# Reshaping a minibinder against a Nitrobacteraceae glutathione peroxidase

An arginine sits on a loop of this Nitrobacteraceae glutathione peroxidase, right beside an aspartate, offering a positive tip and a long stem to lean on. Nearby strands add nonpolar side chains. Facing this site is a helical minibinder of 84 residues.

Target sequence: MTETIENPPLPDRLSVDPRSPYYNEAVLQRDVGIRFKGAEKSNVEEYCVSEGWVRVPAGAAKDRHGNPLLIKLSGEVEPYYRD

Starting binder: SADEFWDYALKRLIDFVNDNLEDFSEEQIVKFVDKAHKEITKLFREAAKKHDLDKPKNRMLFMKELYELLYLLLDEFKKAVAAQ

Co-folded model of the target and the binder:
Amino acid sequence: MTETIENPPLPDRLSVDPRSPYYNEAVLQRDVGIRFKGAEKSNVEEYCVSEGWVRVPAGAAKDRHGNPLLIKLSGEVEPYYRD
Amino acid sequence: SADEFWDYALKRLIDFVNDNLEDFSEEQIVKFVDKAHKEITKLFREAAKKHDLDKPKNRMLFMKELYELLYLLLDEFKKAVAAQ
Repeated sequence: MTETIENPPLPDRLSVDPRSPYYNEAVLQRDVGIRFKGAEKSNVEEYCVSEGWVRVPAGAAKDRHGNPLLIKLSGEVEPYYRD
Repeated sequence: SADEFWDYALKRLIDFVNDNLEDFSEEQIVKFVDKAHKEITKLFREAAKKHDLDKPKNRMLFMKELYELLYLLLDEFKKAVAAQ
């Protein structure tokens, strides 16, 4: 099913959290990968290319709703589709 | 409410980490957050038993204790990293 649906443009900022204004279901339905500082990184919950950061779980720590606490790591971000 | 205040305190922990551990590795930051989260959770539980955390003065006192604890943990963490 590759011919009729092109991947949408990858946004500057994207979050997997449906409560975020940067949530984008159309993009997230694709196989999105992240390179951070030139290496594949698999635990990214949010990225911003222009500001140069990713947000990742801070280990096992959770908020009162059971969601992981997220830390910000600064560096070069390159989102891509794994096709 | 006390639940909203806890969320506020957790956001302050993350801000503290972003402001003070920027130059550390992801692994080091995760270790710090794990320790700090456990310690501030204990602090919050004890404060909530003793005080009405809907009162602004009690919130202010809790936050002073929280930052004192975070700076102590940060100092100990920096010493541990430097000793490696």

Every structure and binding effect described here is inferred by computation, and none has been observed.

The binder's first helix runs from the target's R64 and D63 past L69 and L70 to K72. Its second helix meets the target's K41, L73, I71, A58 and A61. Every replacement is made in the binder, and each mutant is compared with the current lead, initially the starting design.

## W6E and L13H

In the first helix, W6 grazes the target's R64 and L13 grazes its L69. What happens when both become polar?

The mutant ranks lower. E6 has no lasting contact, H13 still brushes L69, and the binder's L10 loses the target's D63 and L69, although D7 gains a hydrogen bond to the R64 backbone. The old side chains may help position L10.

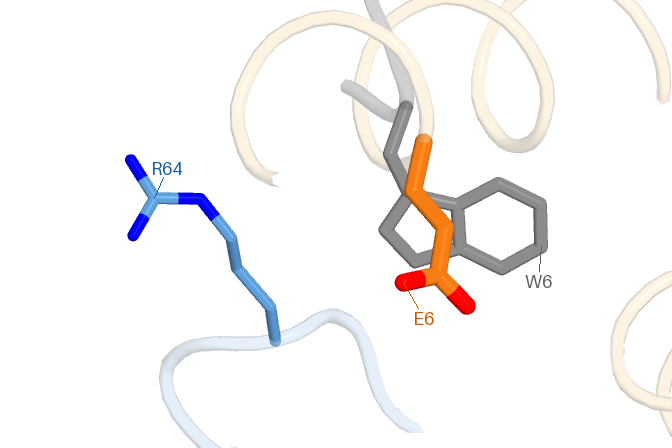
W6E near the target's R64, with the old side chain gray, the new one orange and target residues blue. These views use one predicted model apiece and draw its polar contacts as dashes; the discussion ignores those that don't recur across predictions.

## L10Y and I14R

L10 rests against the target's D63 and L69, and I14 against its L69 and L70. How do a tyrosine and an arginine fare here?

The pair is predicted to diminish binding sharply, and the binder can no longer be placed reliably. A charge against the target's leucines is a plausible cause, though neither replacement is isolated.

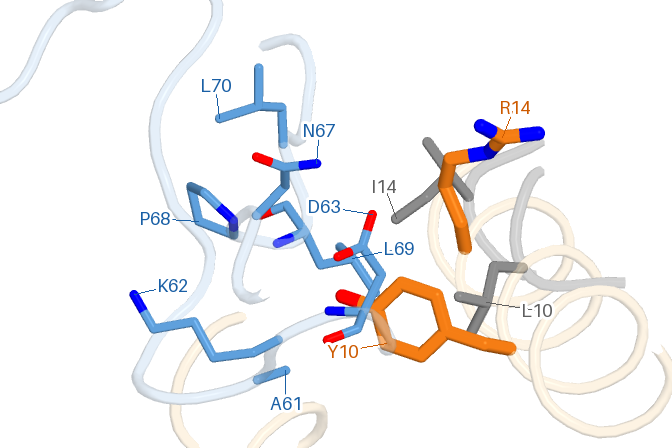
L10Y and I14R beside the target's D63, L69 and L70.

## E26R and D34E

In the second helix, E26 forms a salt bridge with the target's K41, hydrogen-bonds to N43 and touches L73. D34 skims the target's A58, A60 and A61. What follows from reversing one charge and lengthening the other side chain?

By the model, this mutant is far less likely to bind, and its position is uncertain. R26 would face a positive lysine, which suggests repulsion.

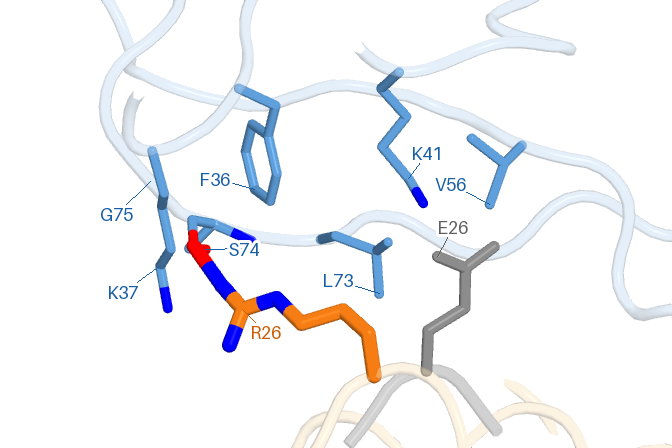
E26R with the target's K37, K41 and L73.

## D3E and I29F

D3, early in the first helix, lies against the target's R64 and makes a backbone hydrogen bond with it. I29, in the second, meets the target's I71. What does enlarging both do?

The design ranks far lower, with no dependable arrangement on the target. A rigid ring may crowd I71, but D3E could contribute too.

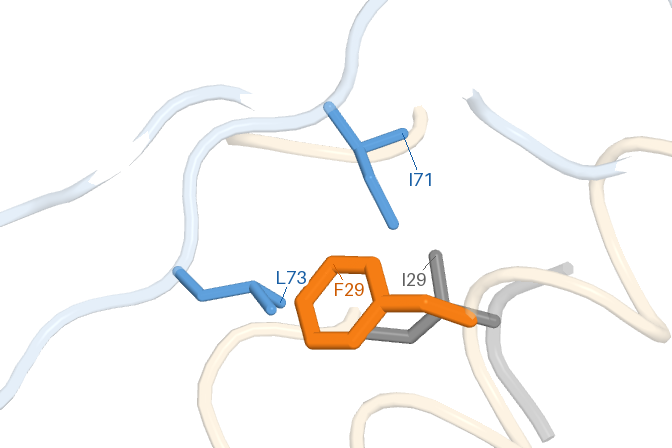
I29F near the target's I71 and L73.

## V30I and Y67E

V30 sits against the target's A58, while Y67, in the third helix, has no regular contact with the target. How does the binder respond to these replacements?

They are predicted to boost binding, and this mutant becomes the current lead. I30 keeps A58, E67 stays off the interface, and the binder's H37 loses its hydrogen bond to the target's K62 backbone. Isoleucine may cover the small alanine better, but the credit cannot be divided.

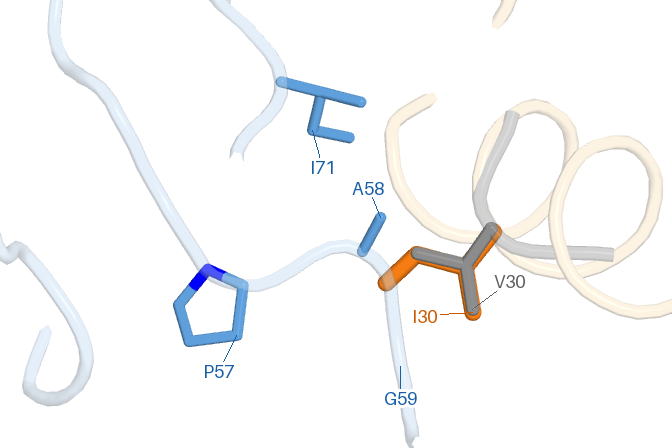
V30I beside the target's A58, G59 and I71.

## D3Q and L10Y

In the current lead, D3 leans on the target's R64 and forms a salt bridge with it, and L10 touches D63 and L69. What comes of a neutral amide and an aromatic ring?

The ranking is about level, so the lead stays. Q3 makes a backbone hydrogen bond with R64, Y10 keeps only D63, and H37 regains its bond to K62. Tyrosine can be accommodated here, which casts suspicion on I14R in the earlier pair.

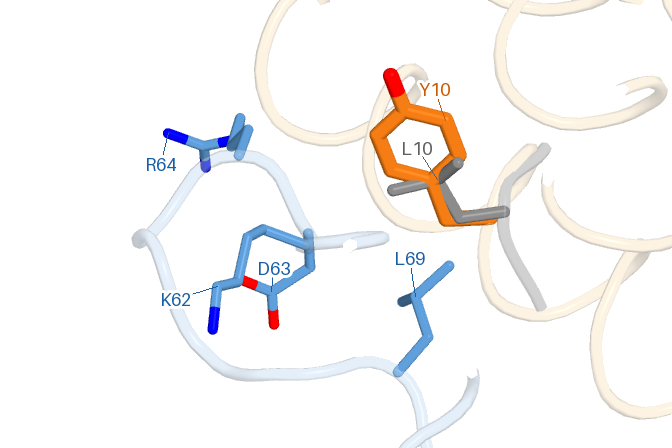
L10Y among the target's D63, R64 and L69.

## I29L

I29 lies against the target's I71. Does moving the side chain's branch point matter?

Predicted binding is essentially unchanged, and the replacement is not kept. L29 still meets I71, while the binder's I14 and H37 pick up the target's L70 and K62. These similarly sized nonpolar residues seem interchangeable here.

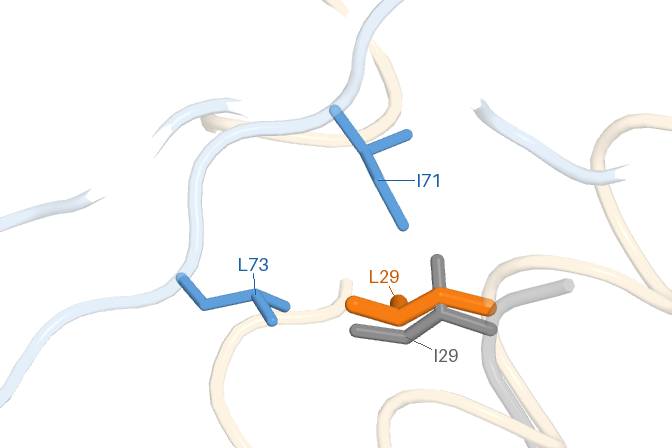
I29L next to the target's I71 and L73.

## E26R

E26 pairs with the target's K41 and rests on L73. What does the charge reversal do by itself?

It is predicted to diminish binding greatly, leaving no trustworthy placement. This replacement alone is enough, probably because it turns attraction to K41 into repulsion.

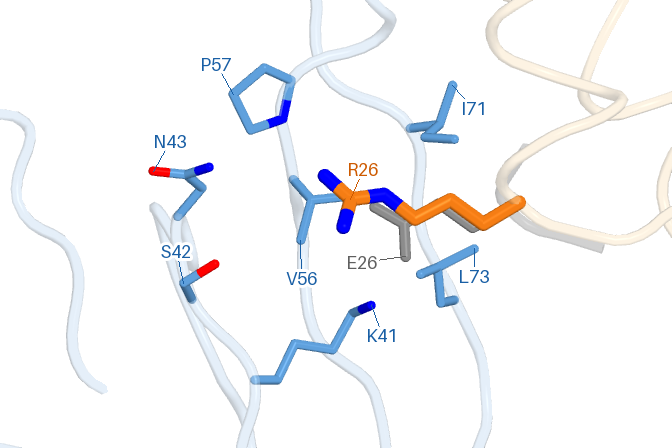
E26R near the target's K41, N43 and L73.

## E26R and I30E

E26 holds the target's K41, and I30 covers its A58. What if the reversal comes with a new acid one helical turn away?

This mutant ranks far lower and finds no settled position. E30 offers no rescue, and its charge would be a poor match for alanine's methyl group.

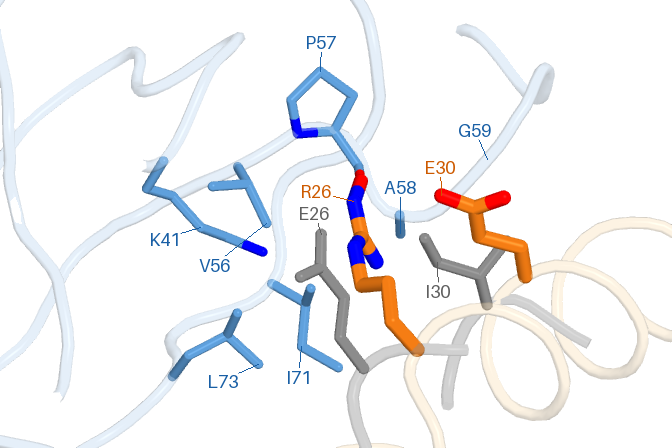
E26R and I30E with the target's K41, A58 and L73.

## L10A and I29L

L10 contacts the target's D63 and L69, and I29 its I71. How does shrinking the first while reshaping the second turn out?

The mutant is less likely to bind, by the model. A10 only brushes L69, although L29 keeps I71, I14 gains L70 and D7 hydrogen-bonds to the R64 backbone. Since I29L alone is neutral, the lost bulk at position 10 is the likely cause.

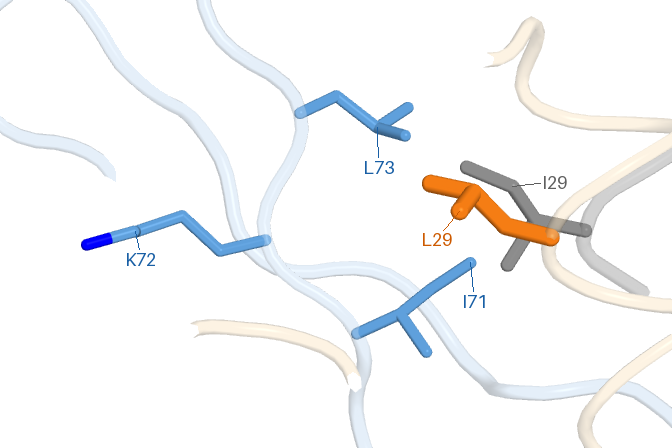
I29L beside the target's I71, K72 and L73.

## V33L

V33, in the second helix, also touches the target's A58. What does an extra carbon do here?

It lowers the ranking. L33 still meets A58, and D3 gains a backbone hydrogen bond with the target's R64, so the contacts do not explain the drop. The space may simply suit a smaller side chain.

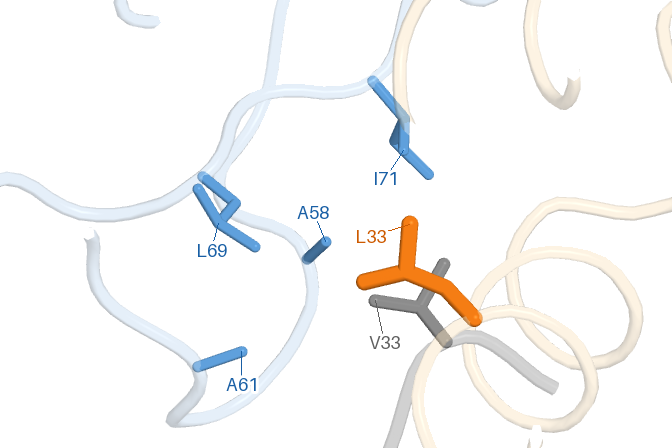
V33L among the target's A58, A61, L69 and I71.

## W6Y and V33L

W6 now lies against the target's R64, and V33 against A58. Does a different aromatic ring alter the response to leucine?

The combination is predicted to diminish binding. Both contacts persist, and D7 adds a hydrogen bond to the target's H65. V33L alone could account for the decline, so tyrosine's own effect is unclear.

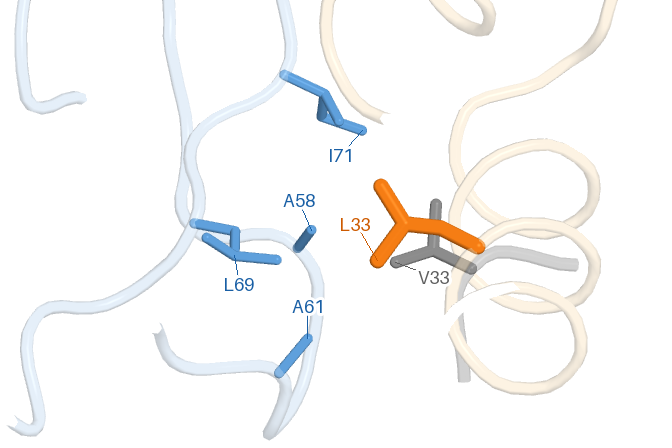
V33L facing the target's A58, A61, L69 and I71.

## I29Q and F62M

I29 meets the target's I71, while the binder's F62, in the third helix, has no lasting target contact. What do glutamine and methionine bring?

This mutant ranks higher and becomes the current lead, keeping V30I and Y67E. Q29 lightly touches the target's I71, K72 and L73, M62 stays away, and I14 gains L70. Close nonpolar contact at position 29 appears dispensable, though either replacement could supply the gain.

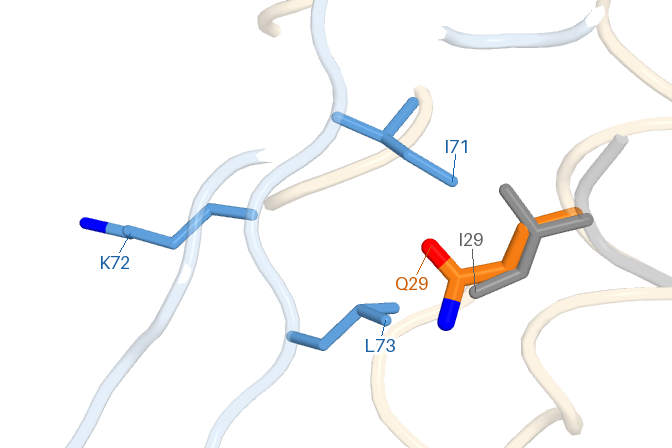
I29Q alongside the target's I71, K72 and L73.

## E26Y and V33L

E26 engages the target's K41 and L73, and V33 its A58. Can an uncharged ring stand in for the acid when leucine comes along?

By the model, binding is far less likely, and no reliable complex emerges. The drop exceeds that of V33L alone in the previous lead, pointing toward the lost salt bridge.

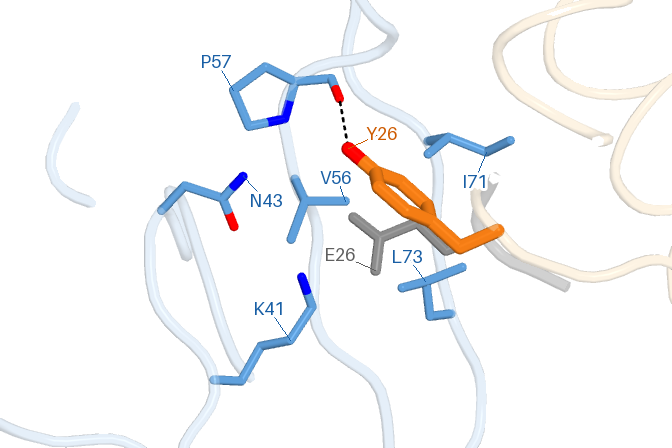
E26Y near the target's K41, I71 and L73.

## F5L

F5, in the first helix, makes no regular contact with the target. What does trading its ring for leucine do?

The replacement is predicted to boost binding and joins the current lead. L5 makes no regular contact either, so the interface offers no explanation. A change in how the binder's own helices fit together is one possibility.

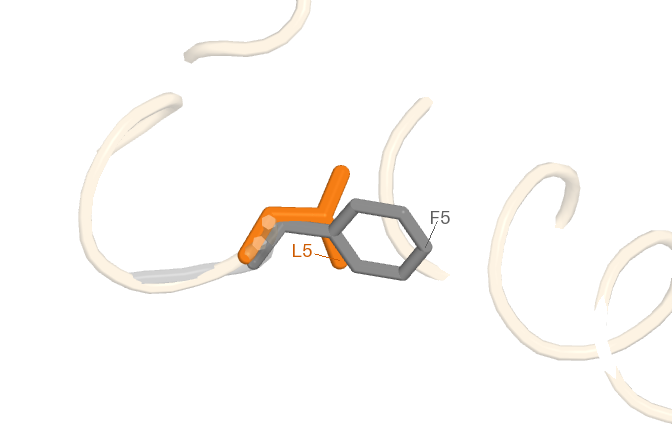
F5L, with no target residue close enough to be drawn.

## D7E

D7, in the first helix, lies along the target's R64 and forms a salt bridge with it. How does the same charge behave on a longer side chain?

The mutant ranks lower. E7 still touches R64, but loses the salt bridge and approaches the target's negative D63. The extra length apparently carries the charge from a partner toward a repelling neighbor.

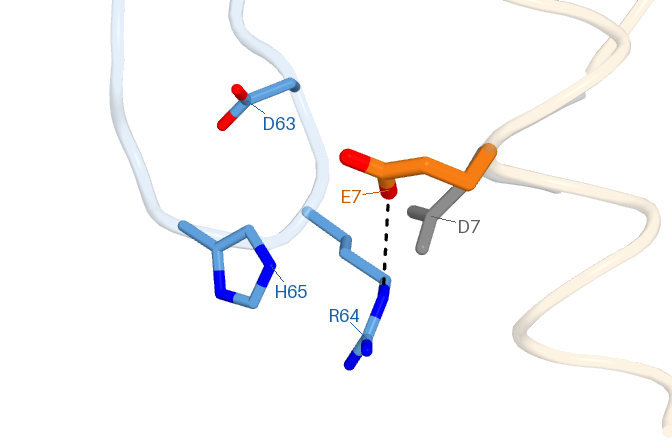
D7E with the target's D63, R64 and H65.

## D3F and E26D

D3 rests against the target's R64, and E26 reaches K41 and L73. What results from a ring at one position and a shorter acid at the other?

Predicted binding diminishes sharply. F3 keeps R64 and D26 keeps L73, but D26 pairs with the target's K37 instead of K41. H37 regains its bond to K62, while the binder's I14 loses L70 and its N18 loses a hydrogen bond to the target's K72 backbone. The shorter acid may shift the whole binder, although D3F could share responsibility.

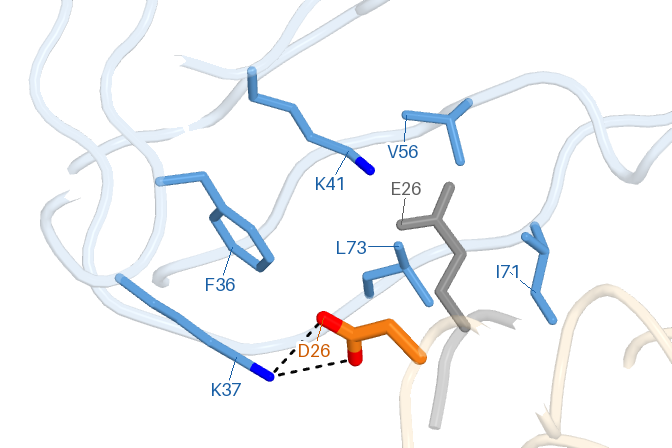
E26D among the target's K37, K41 and L73.

## W6D and V33I

W6 leans on the target's R64, and V33 on A58. How do a small acid and a larger branched residue compare?

The model makes this mutant less likely to bind. D6 has no lasting contact, I33 keeps A58, and the binder's I30 gains the target's G59 while H37 loses A61. Both the missing ring and the added bulk are plausible causes.

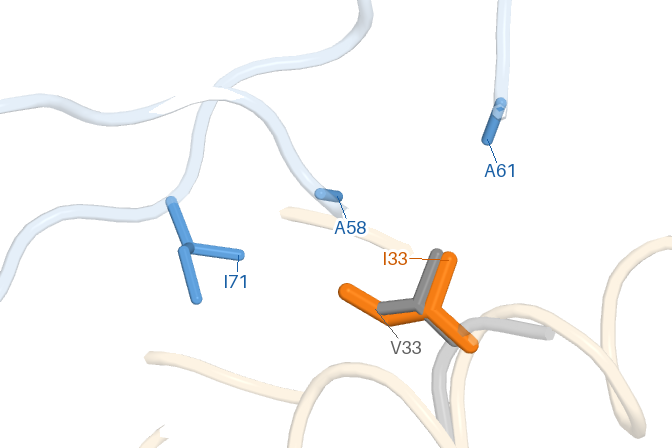
V33I beside the target's A58, A61 and I71.

## D7Y and E26V

D7 and E26 form salt bridges with the target's R64 and K41, respectively. What happens when both become uncharged?

The design ranks far lower, and its placement becomes uncertain. Losing charge pairing on both helices is the likely reason, though the separate effects are unknown.

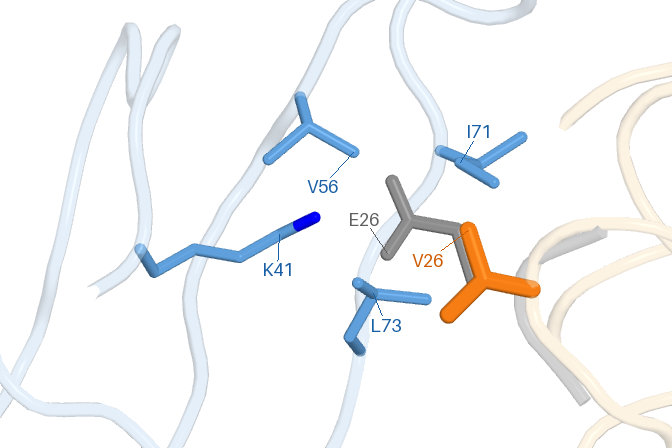
E26V near the target's K41, V56, I71 and L73.

## What this target wants

The best design carries F5L, I29Q, V30I, F62M and Y67E. It ranks far higher than the start, with a confidently modelled interface.

Final binder: SADELWDYALKRLIDFVNDNLEDFSEEQQIKFVDKAHKEITKLFREAAKKHDLDKPKNRMLMMKELEELLYLLLDEFKKAVAAQ

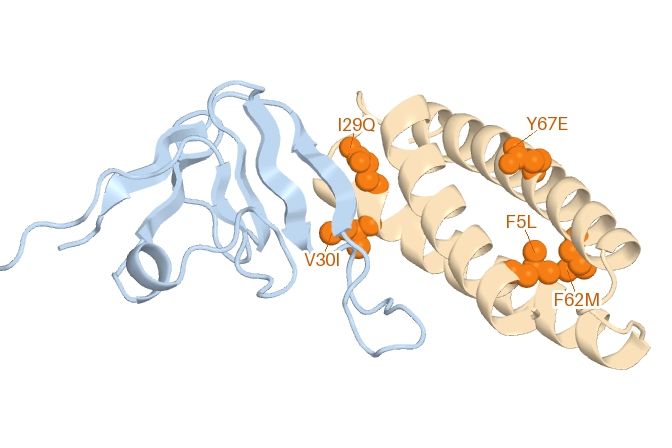
The final complex, with the target pale blue, the binder pale orange and side chains that differ from the start as orange spheres.

The predictions favor acids of the right reach: glutamate at binder position 26 for the target's K41, and aspartate at 7 for its R64, clear of D63. Every mutant that replaces E26 ranks far lower, though only arginine is tried alone.

Between these anchors, they favor nonpolar cover: L10 and I14 over the target's L69, and I30 with a compact V33 over its A58. The binder's W6 and D3 flank R64, its N18 bonds to the K72 backbone, and its H37 meets A61. Position 29 accepts leucine or, together with F62M, glutamine, and positions off the interface can matter, as F5L shows.

The predictions argue against a positive charge facing K41, a longer acid at 7, a tiny side chain at 10 and extra bulk at 33. Less certainly, since these come only in pairs, they discourage an acid at 6, arginine at 14 and an aromatic ring at 29.